Our target is a HepT-like domain-containing protein: MANVKDKIFAELDNIERVLIELKKAKNRKTKELVVLVGIGAFLQNIYTGMENIIKQFLLHQNIPIPESSTWHKDLLNLAVERNIISKKTYDRIGKYLVFRHFFAHAYGFLIDEKKLKPLMEDISKDYSEFKGEINQYLLKLKE

We start from a minibinder of 69 residues: EEPDFSEEEVVELIRELLEELAEAIRRGDDSAVLRKGLRLYMRQAADYYDGLDEALEEFRKENEDVLGD

A model of the two together, with the target as the first chain:
């Protein structure tokens, strides 16, 4: 069985690969719809990766994954309760959950740069804070 | 707030969007990043609407040049 560290590092590595692709899209001179939809998909994929990391910690500890219709928000609440992430990081990454709710209905045809701009500007910093807290949590875990 | 579209309206709007995205990639604003983004968006959309499955399969078959390799 792969240990939880290997699963967490694989998820972090995937998020970082997607961040490279997002940077390429962000740096394009003209933000046509195809670029904006791509950026939106990358942001959603990055956020899903953060949730997957939290799920891996909960599964490792035999803590049930929320199954309600609000399970995405419940997952983040549980992560703060379990000290996987700080309240500060919870507040920072909550905007990607809000964006995910919008984008989860596949409303790519409604996407525009105004919705994406604050997310694109913040995601690298917010991920760095998240990663730092994940690494600290890994150090506390016992086999 | 969230728009109130029927599933039939969303499926048609997504079909139209996908054709527009494919044409933009073909016009030479092509890059691996845009192809990857398109594939991710399609996967994400399929999670929410069963009515998209046939449209997405047809789109993949007709647009291998933008979705492939």
């Amino acid at each position: 069985m792969a240990n939880v560290k290997d699963k967490i590092f694989a998820e972090l590595d995937n998020i970082e690969r997607v961040l490279i692709e997002l940077k390429k899209a962000k740096n394009r001179k003209t933000k046509e719809l195809v670029v904006l939809v791509g950026i939106g998909a990358f942001l959603q994929n990055i956020y899903t990766g953060m949730e997957n990391i939290i799920k891996q910690f909960l599964l490792h500890q035999n803590i049930p994954i929320p199954e309600s219709s609000t399970w995405h928000k419940d997952l983040l609440n549980l992560a703060v309760e379990r000290n996987i992430i700080s309240k500060k990081t919870y507040d920072r990454i909550g905007k990607y959950l809000v964006f995910r709710h919008f984008f989860a209905h596949a409303y790519g045809f409604l996407i525009d740069e105004k919705k994406l701009k604050p997310l694109m500007e913040d995601i690298s910093k917010d991920y760095s804070e998240f990663k730092g807290e994940i690494n600290q949590y890994l150090l506390k875990l016992k086999e | 707030e969230e728009p109130d579209f029927s599933e039939e309206e969303v499926v048609e709007l997504i079909r139209e969007l996908l054709e527009e995205l494919a044409e933009a990639i073909r016009r030479g604003d092509d890059s691996a990043v845009l192809r990857k983004g398109l594939r991710l968006y399609m996967r994400q959309a399929a999670d929410y609407y069963d009515g998209l499955d046939e449209a997405l399969e047809e789109f993949r078959k007709e647009n291998e040049d933008v979705l492939g390799d």

Every structure and binding effect here is a computational prediction, not a measurement.

Let's see how the binder sits. Its first helix lays Leu17, Leu21 and Ile25 along a greasy patch formed by the target's Leu33, Val34 and Val37, while its Phe5, Val10, Leu13 and Ile14 meet the target loop around Tyr107 and Phe109. Its second helix sets Leu40 against target Phe42, Tyr41 against target Val37 and Phe103, and Tyr48 against target Ala104. Each design makes swaps in the best binder so far, which we call the template.

## Design 1: Ile14Val and Glu20Pro

In silico, the affinity of the Ile14Val, Glu20Pro variant falls far below the template's. Both sit in the first helix, where Ile14 meets target Ala106 and Phe109, and Glu20 grazes target Leu33. No reliable pose emerges, so we can only infer causes: valine has less reach, and proline can break a helix.

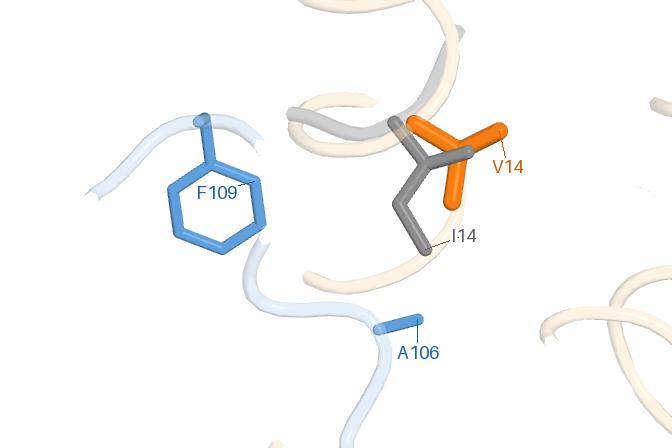
Ile14Val is laid onto the earlier pose, old side chain gray and new orange, with target Ala106 and Phe109 in blue. These views use one predicted model apiece and draw its polar contacts as dashes; the discussion ignores those that don't recur across predictions.

## Design 2: Glu2Phe and Leu17Glu

With Glu2Phe and Leu17Glu in place, the binder is predicted to underperform the template badly. Glu2, in the opening loop, hydrogen-bonds to target His105, and Leu17 nestles against target Leu33, Gly108 and Phe109. The variant's placement is uncertain, but burying a charge there is plausibly costly.

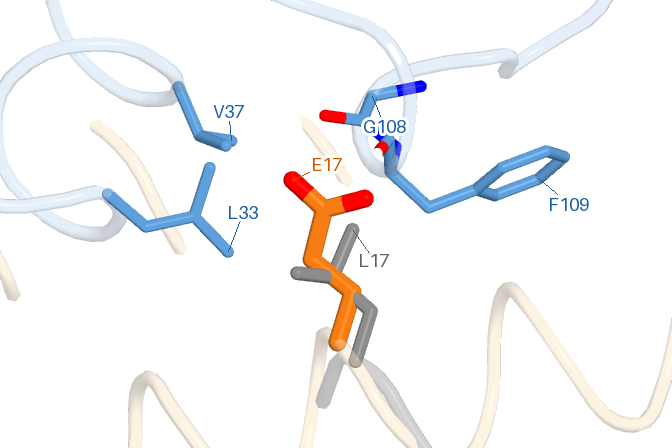
Leu17Glu is overlaid on the earlier pose, among target Leu33, Val37, Gly108 and Phe109.

## Design 3: Leu17Arg and Arg27Tyr

Leu17Arg and Arg27Tyr may render the binder far less potent than the template, the prediction says. Arg27 has no stable partner on the target, so suspicion falls on position 17, where a positive charge now replaces the greasy leucine. We have no dependable pose to check that against.

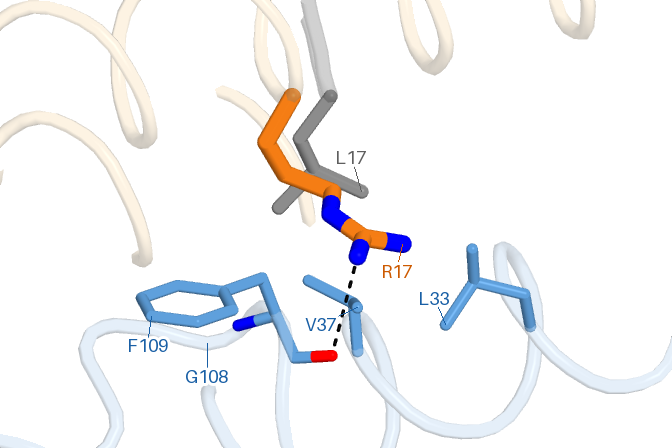
Leu17Arg appears with target Leu33, Val37, Gly108 and Phe109.

## Design 4: Val10Met and Ile14Phe

Should the binder carry Val10Met and Ile14Phe, its affinity is expected to fall steeply. In the template, Val10 rests on target Tyr107, and Ile14 on the same loop. Both replacements stay hydrophobic but are larger, and the complex becomes uncertain, perhaps through crowding.

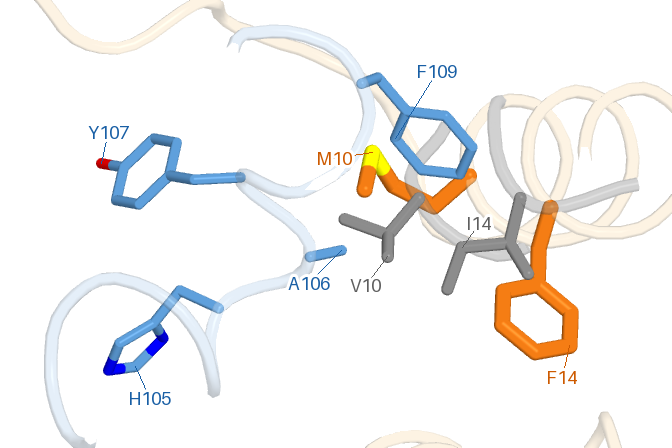
Val10Met and Ile14Phe are shown with target His105, Ala106, Tyr107 and Phe109.

## Design 5: Pro3Ala and Leu40Tyr

The Pro3Ala, Leu40Tyr variant probably binds far worse than the template, going by the prediction. Pro3 leans on target Tyr107 and Leu110, and Leu40 on target Phe42 and Asn45. Alanine may loosen the opening loop and tyrosine may be too bulky, though no clear pose tells us which matters.

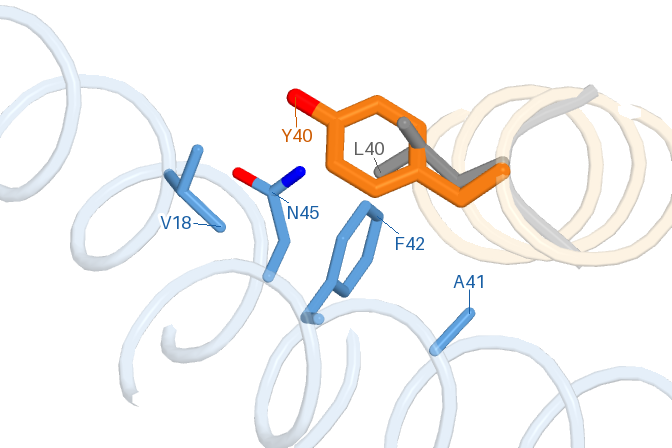
Leu40Tyr is superimposed on the earlier pose, near target Ala41, Phe42 and Asn45.

## Design 6: Glu2Phe and Leu17Thr

With Glu2Phe and Leu17Thr, computed affinity declines sharply from the template's, and the binder finds no convincing placement. Small, polar threonine probably cannot span target Leu33 and Phe109 as leucine does. Three replacements now point to a need for leucine's greasy bulk, although each comes with a second swap.

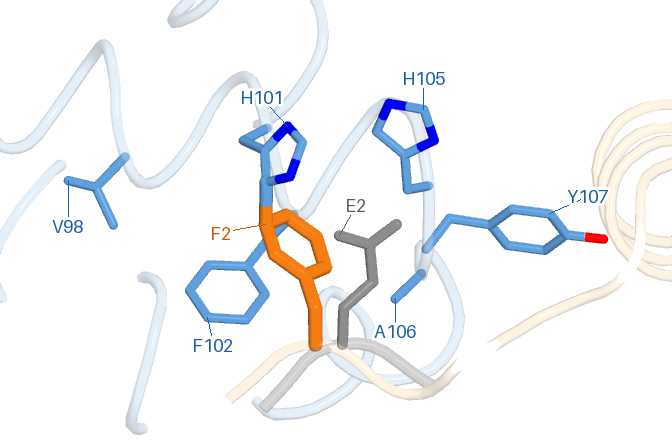
Glu2Phe is drawn with target residues including His101, Phe102 and His105.

## Design 7: Ala24Glu and Tyr49His

With Ala24Glu and Tyr49His in place, the binder is predicted to outperform the template by a wide margin. Ala24, late in the first helix, simply touches target Val34. Glutamate reaches further, lying against target Leu33 and Val34 and hydrogen-bonding to their backbone. That may cap the start of the target helix, where backbone amides lack partners, despite the like charge of target Glu32 nearby.

In the loop after the second helix, His49 keeps tyrosine's bond to the backbone of target His105. Binder Gln44 also gains a hydrogen bond to target Gln44. We cannot divide the credit, and both swaps enter the template.

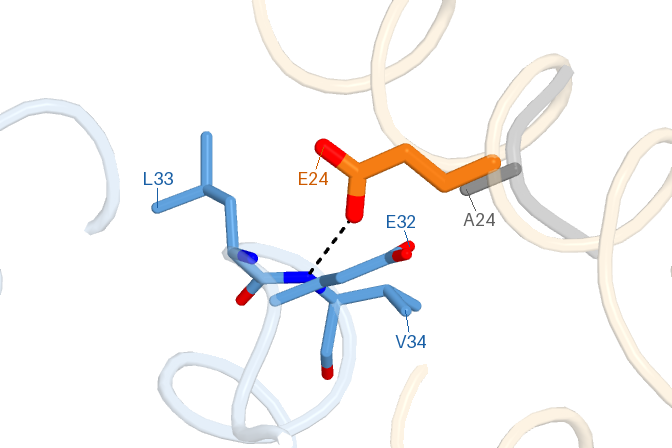
Ala24Glu sits beside target Glu32, Leu33 and Val34.

## Design 8: Glu20Asp and Tyr48Leu

Glu20Asp and Tyr48Leu may leave the binder far less potent than the new template, as modelled. Glu20 hardly engages the target, whereas Tyr48 now lies against target Ala104 and His105 and hydrogen-bonds to the latter. The pose is unresolved, but losing the ring and hydroxyl seems the likelier cause.

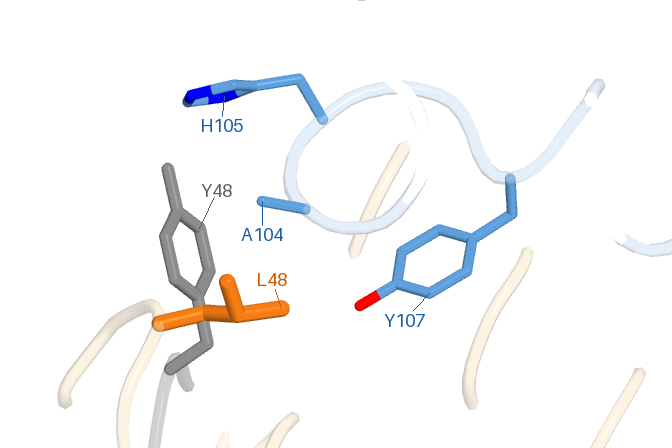
Tyr48Leu appears with target Ala104, His105 and Tyr107.

## Design 9: Gly28Ala and Ser31Asp

Should the binder carry Gly28Ala and Ser31Asp, its predicted affinity rises. Alanine, at the end of the first helix, brushes target Arg28, while loop position 31 gives up its own light touch there. Binder Asp29 gains a backbone hydrogen bond with that arginine, and Ile14 regains contact with target Ala106. Perhaps alanine steadies the helix and aspartate suits the positive neighbourhood. We carry both forward.

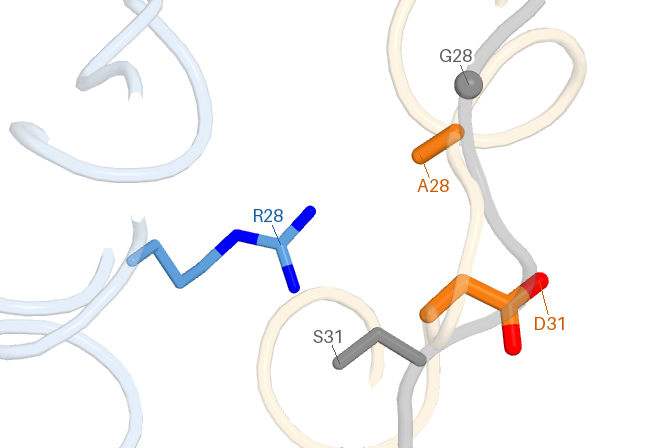
Gly28Ala and Ser31Asp are shown with target Arg28.

## Design 10: Glu2Phe and Ala28Pro

The Glu2Phe, Ala28Pro variant is predicted to bind far worse than the template. Glu2 by now only skims target His101, and phenylalanine finds target Phe102, His105 and Leu110. Yet binder Pro3 loses target Leu110, and Ile14 loses target Ala106 and Phe109. Proline may distort the helix end, or the new ring may displace its neighbours.

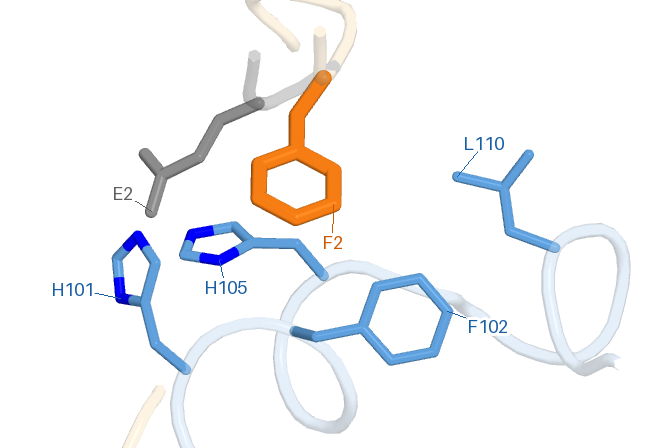
Glu2Phe is seen among target His101, Phe102, His105 and Leu110.

## Design 11: Leu34Phe and Tyr41Gln

In silico, the Leu34Phe, Tyr41Gln variant's affinity drops far below the template's. In the second helix, Leu34 fits against target Arg28, Val34 and Val35, while Tyr41 bridges target Val37 and Phe103 and bonds to the backbone of Ala106. With no trustworthy pose, we can suppose that phenylalanine crowds one site or glutamine underfills the other.

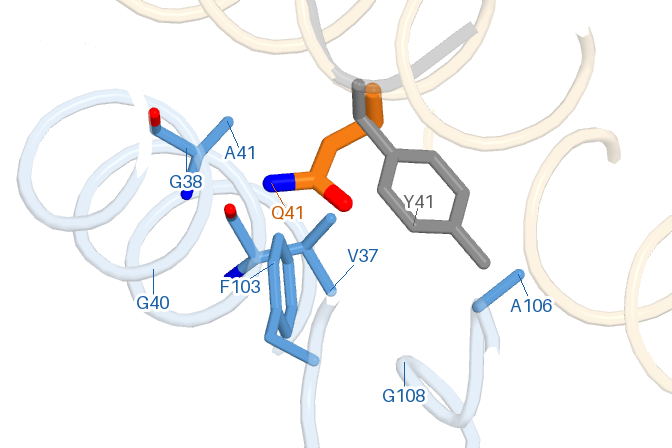
Tyr41Gln is laid onto the earlier pose, near target Val37, Phe103, Ala106 and Gly108.

## Design 12: Leu34Val and Tyr48Asp

With Leu34Val and Tyr48Asp in place, the modelled binder falls far short of the template. Valine scarcely reaches target Val34 and Val35. Aspartate trades tyrosine's contacts with target Ala104 and His105 for a salt bridge to Arg100, and binder Phe5 and Ile14 both lose target Phe109. Apparently the charge pair and some new contacts elsewhere cannot repay the lost packing.

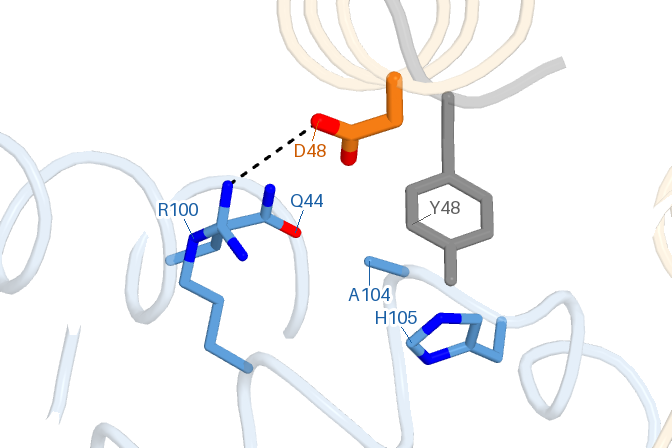
Tyr48Asp appears with target Gln44, Arg100, Ala104 and His105.

## Design 13: Glu24Asp and His49Lys

Glu24Asp and His49Lys are predicted to render the binder much less potent than the template. Aspartate keeps the charge but may be too short to reach the backbone of target Leu33 and Val34. Flexible lysine may not reproduce histidine's fit at target His105. Without a firm pose, both remain inferences.

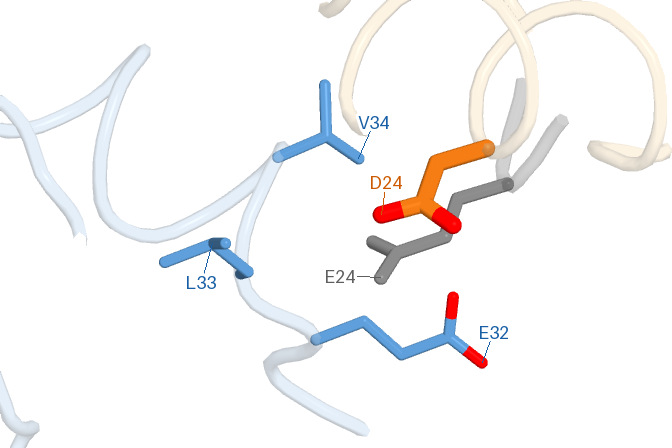
Glu24Asp is drawn with target Glu32, Leu33 and Val34.

## Design 14: Glu20Leu and Gly37Ala

Should the binder carry Glu20Leu and Gly37Ala, its affinity is expected to drop a long way. Leu20 picks up target Phe109, but binder Phe5 and Ile14 lose it, and Asp29 loses its backbone bond with target Arg28. In the second helix, Gly37 just skims the target, whereas alanine presses on target Gly38 and Phe42. That methyl may wedge the helices apart, or leucine may draw the target loop away.

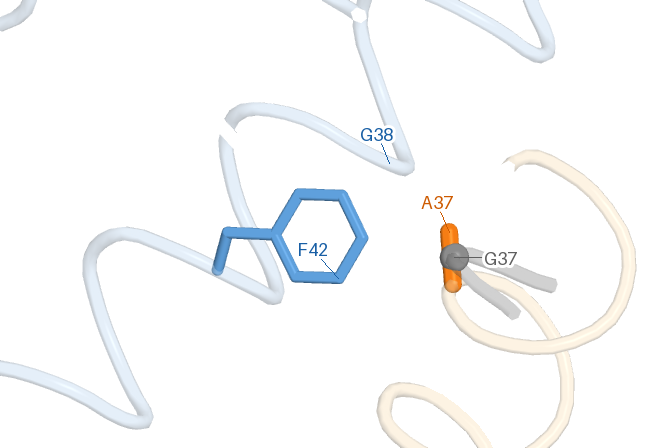
Gly37Ala faces target Gly38 and Phe42.

## Design 15: Leu21Val and Leu40Ala

The Leu21Val, Leu40Ala variant probably binds much worse than the template, by computation. Leu21 covers target Leu33, Val34 and Val37, and Leu40 covers target Ala41, Phe42 and Asn45. Trimming both likely leaves gaps under each helix, though the variant gives no settled complex to inspect.

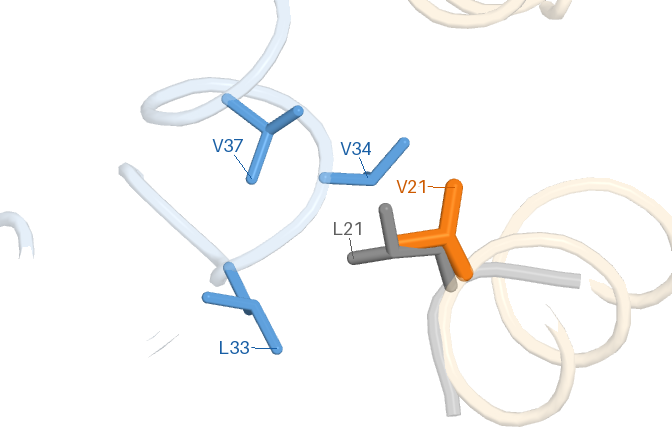
Leu21Val is shown with target Leu33, Val34 and Val37.

## Design 16: Glu2Pro and Leu13Ala

In silico, the Glu2Pro, Leu13Ala variant's affinity is on par with the template's. Proline meets target Tyr107, and neighbouring Pro3 gains a backbone hydrogen bond to it. In the first helix, Ala13 still touches target Phe109, as leucine does. The swaps may be neutral or may cancel, and we keep neither.

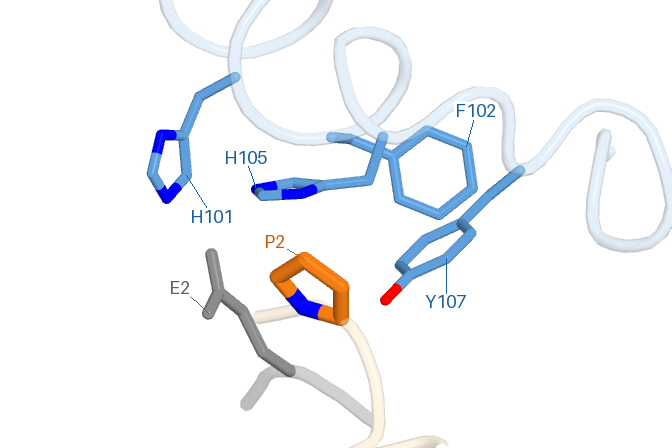
Glu2Pro appears with target His101, Phe102, His105 and Tyr107.

## Design 17: Leu40His and Tyr48Leu

With Leu40His and Tyr48Leu in place, the binder is predicted to trail the template badly, and its position is uncertain. Histidine brings a polar ring to where leucine meets target Ala41 and Phe42, while position 48 again gives up the tyrosine that bonds to target His105. Either could be responsible.

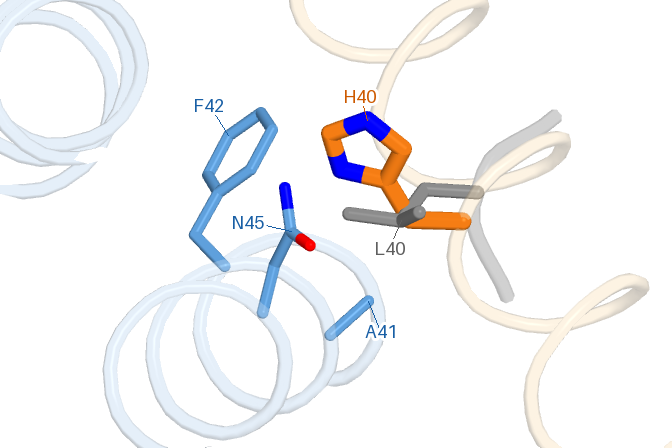
Leu40His is drawn with target Ala41, Phe42 and Asn45.

## Design 18: Glu2Pro and Glu24Gln

Glu2Pro and Glu24Gln may render the binder more potent than the template, according to the prediction. Proline exchanges glutamate's faint touch on target His101 for contacts with His105 and Leu110. Glutamine keeps the backbone bonds to target Leu33 and Val34 without putting a negative charge beside Glu32. Relieved repulsion and a better-seated loop could both contribute, even though binder Ile14 loses target Ala106. Both swaps stay.

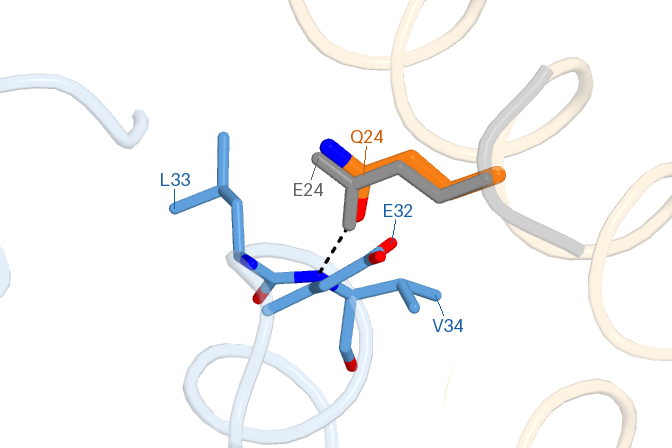
Glu24Gln sits beside target Glu32, Leu33 and Val34.

## What this target wants

That last design is our best overall: EPPDFSEEEVVELIRELLEELAEQIRRADDDAVLRKGLRLYMRQAADYHDGLDEALEEFRKENEDVLGD

It carries Glu2Pro, Ala24Gln, Gly28Ala, Ser31Asp and Tyr49His. Its interface is confidently modelled, and it is predicted to bind far better than the start.

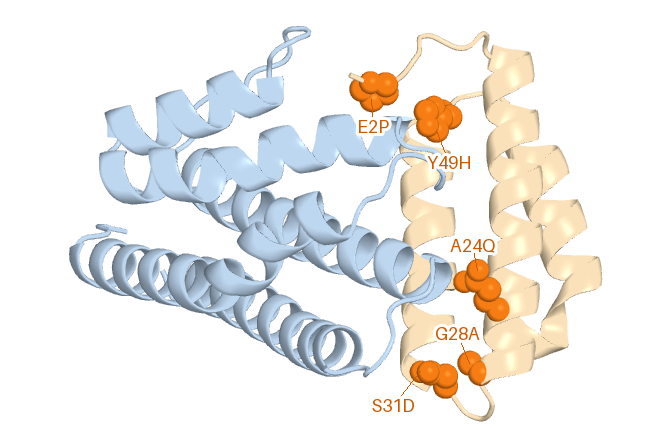
The final complex has the target in pale blue and the binder in pale orange, with side chains changed from the start as orange spheres.

The predictions favor a closely fitted hydrophobic core, with the caution that every swap here comes paired with another. On the binder, that means leucines at 17, 21 and 34 around target Leu33 to Val37, Leu40 against target Phe42, and tyrosines at 41 and 48 along target Phe103 to His105. They also support keeping Val10 and Ile14 by the target loop, and tiny Gly37 where the helices approach.

At the edges, they favor a side chain at binder position 24 long enough to hydrogen-bond to the backbone of target Leu33 and Val34, and preferably neutral. Binder Pro2, Ala28, Asp31 and His49 all accompany predicted gains. They argue against prolines in the first helix, polar or charged replacements in the core, and shrinking or enlarging the core side chains that already fit.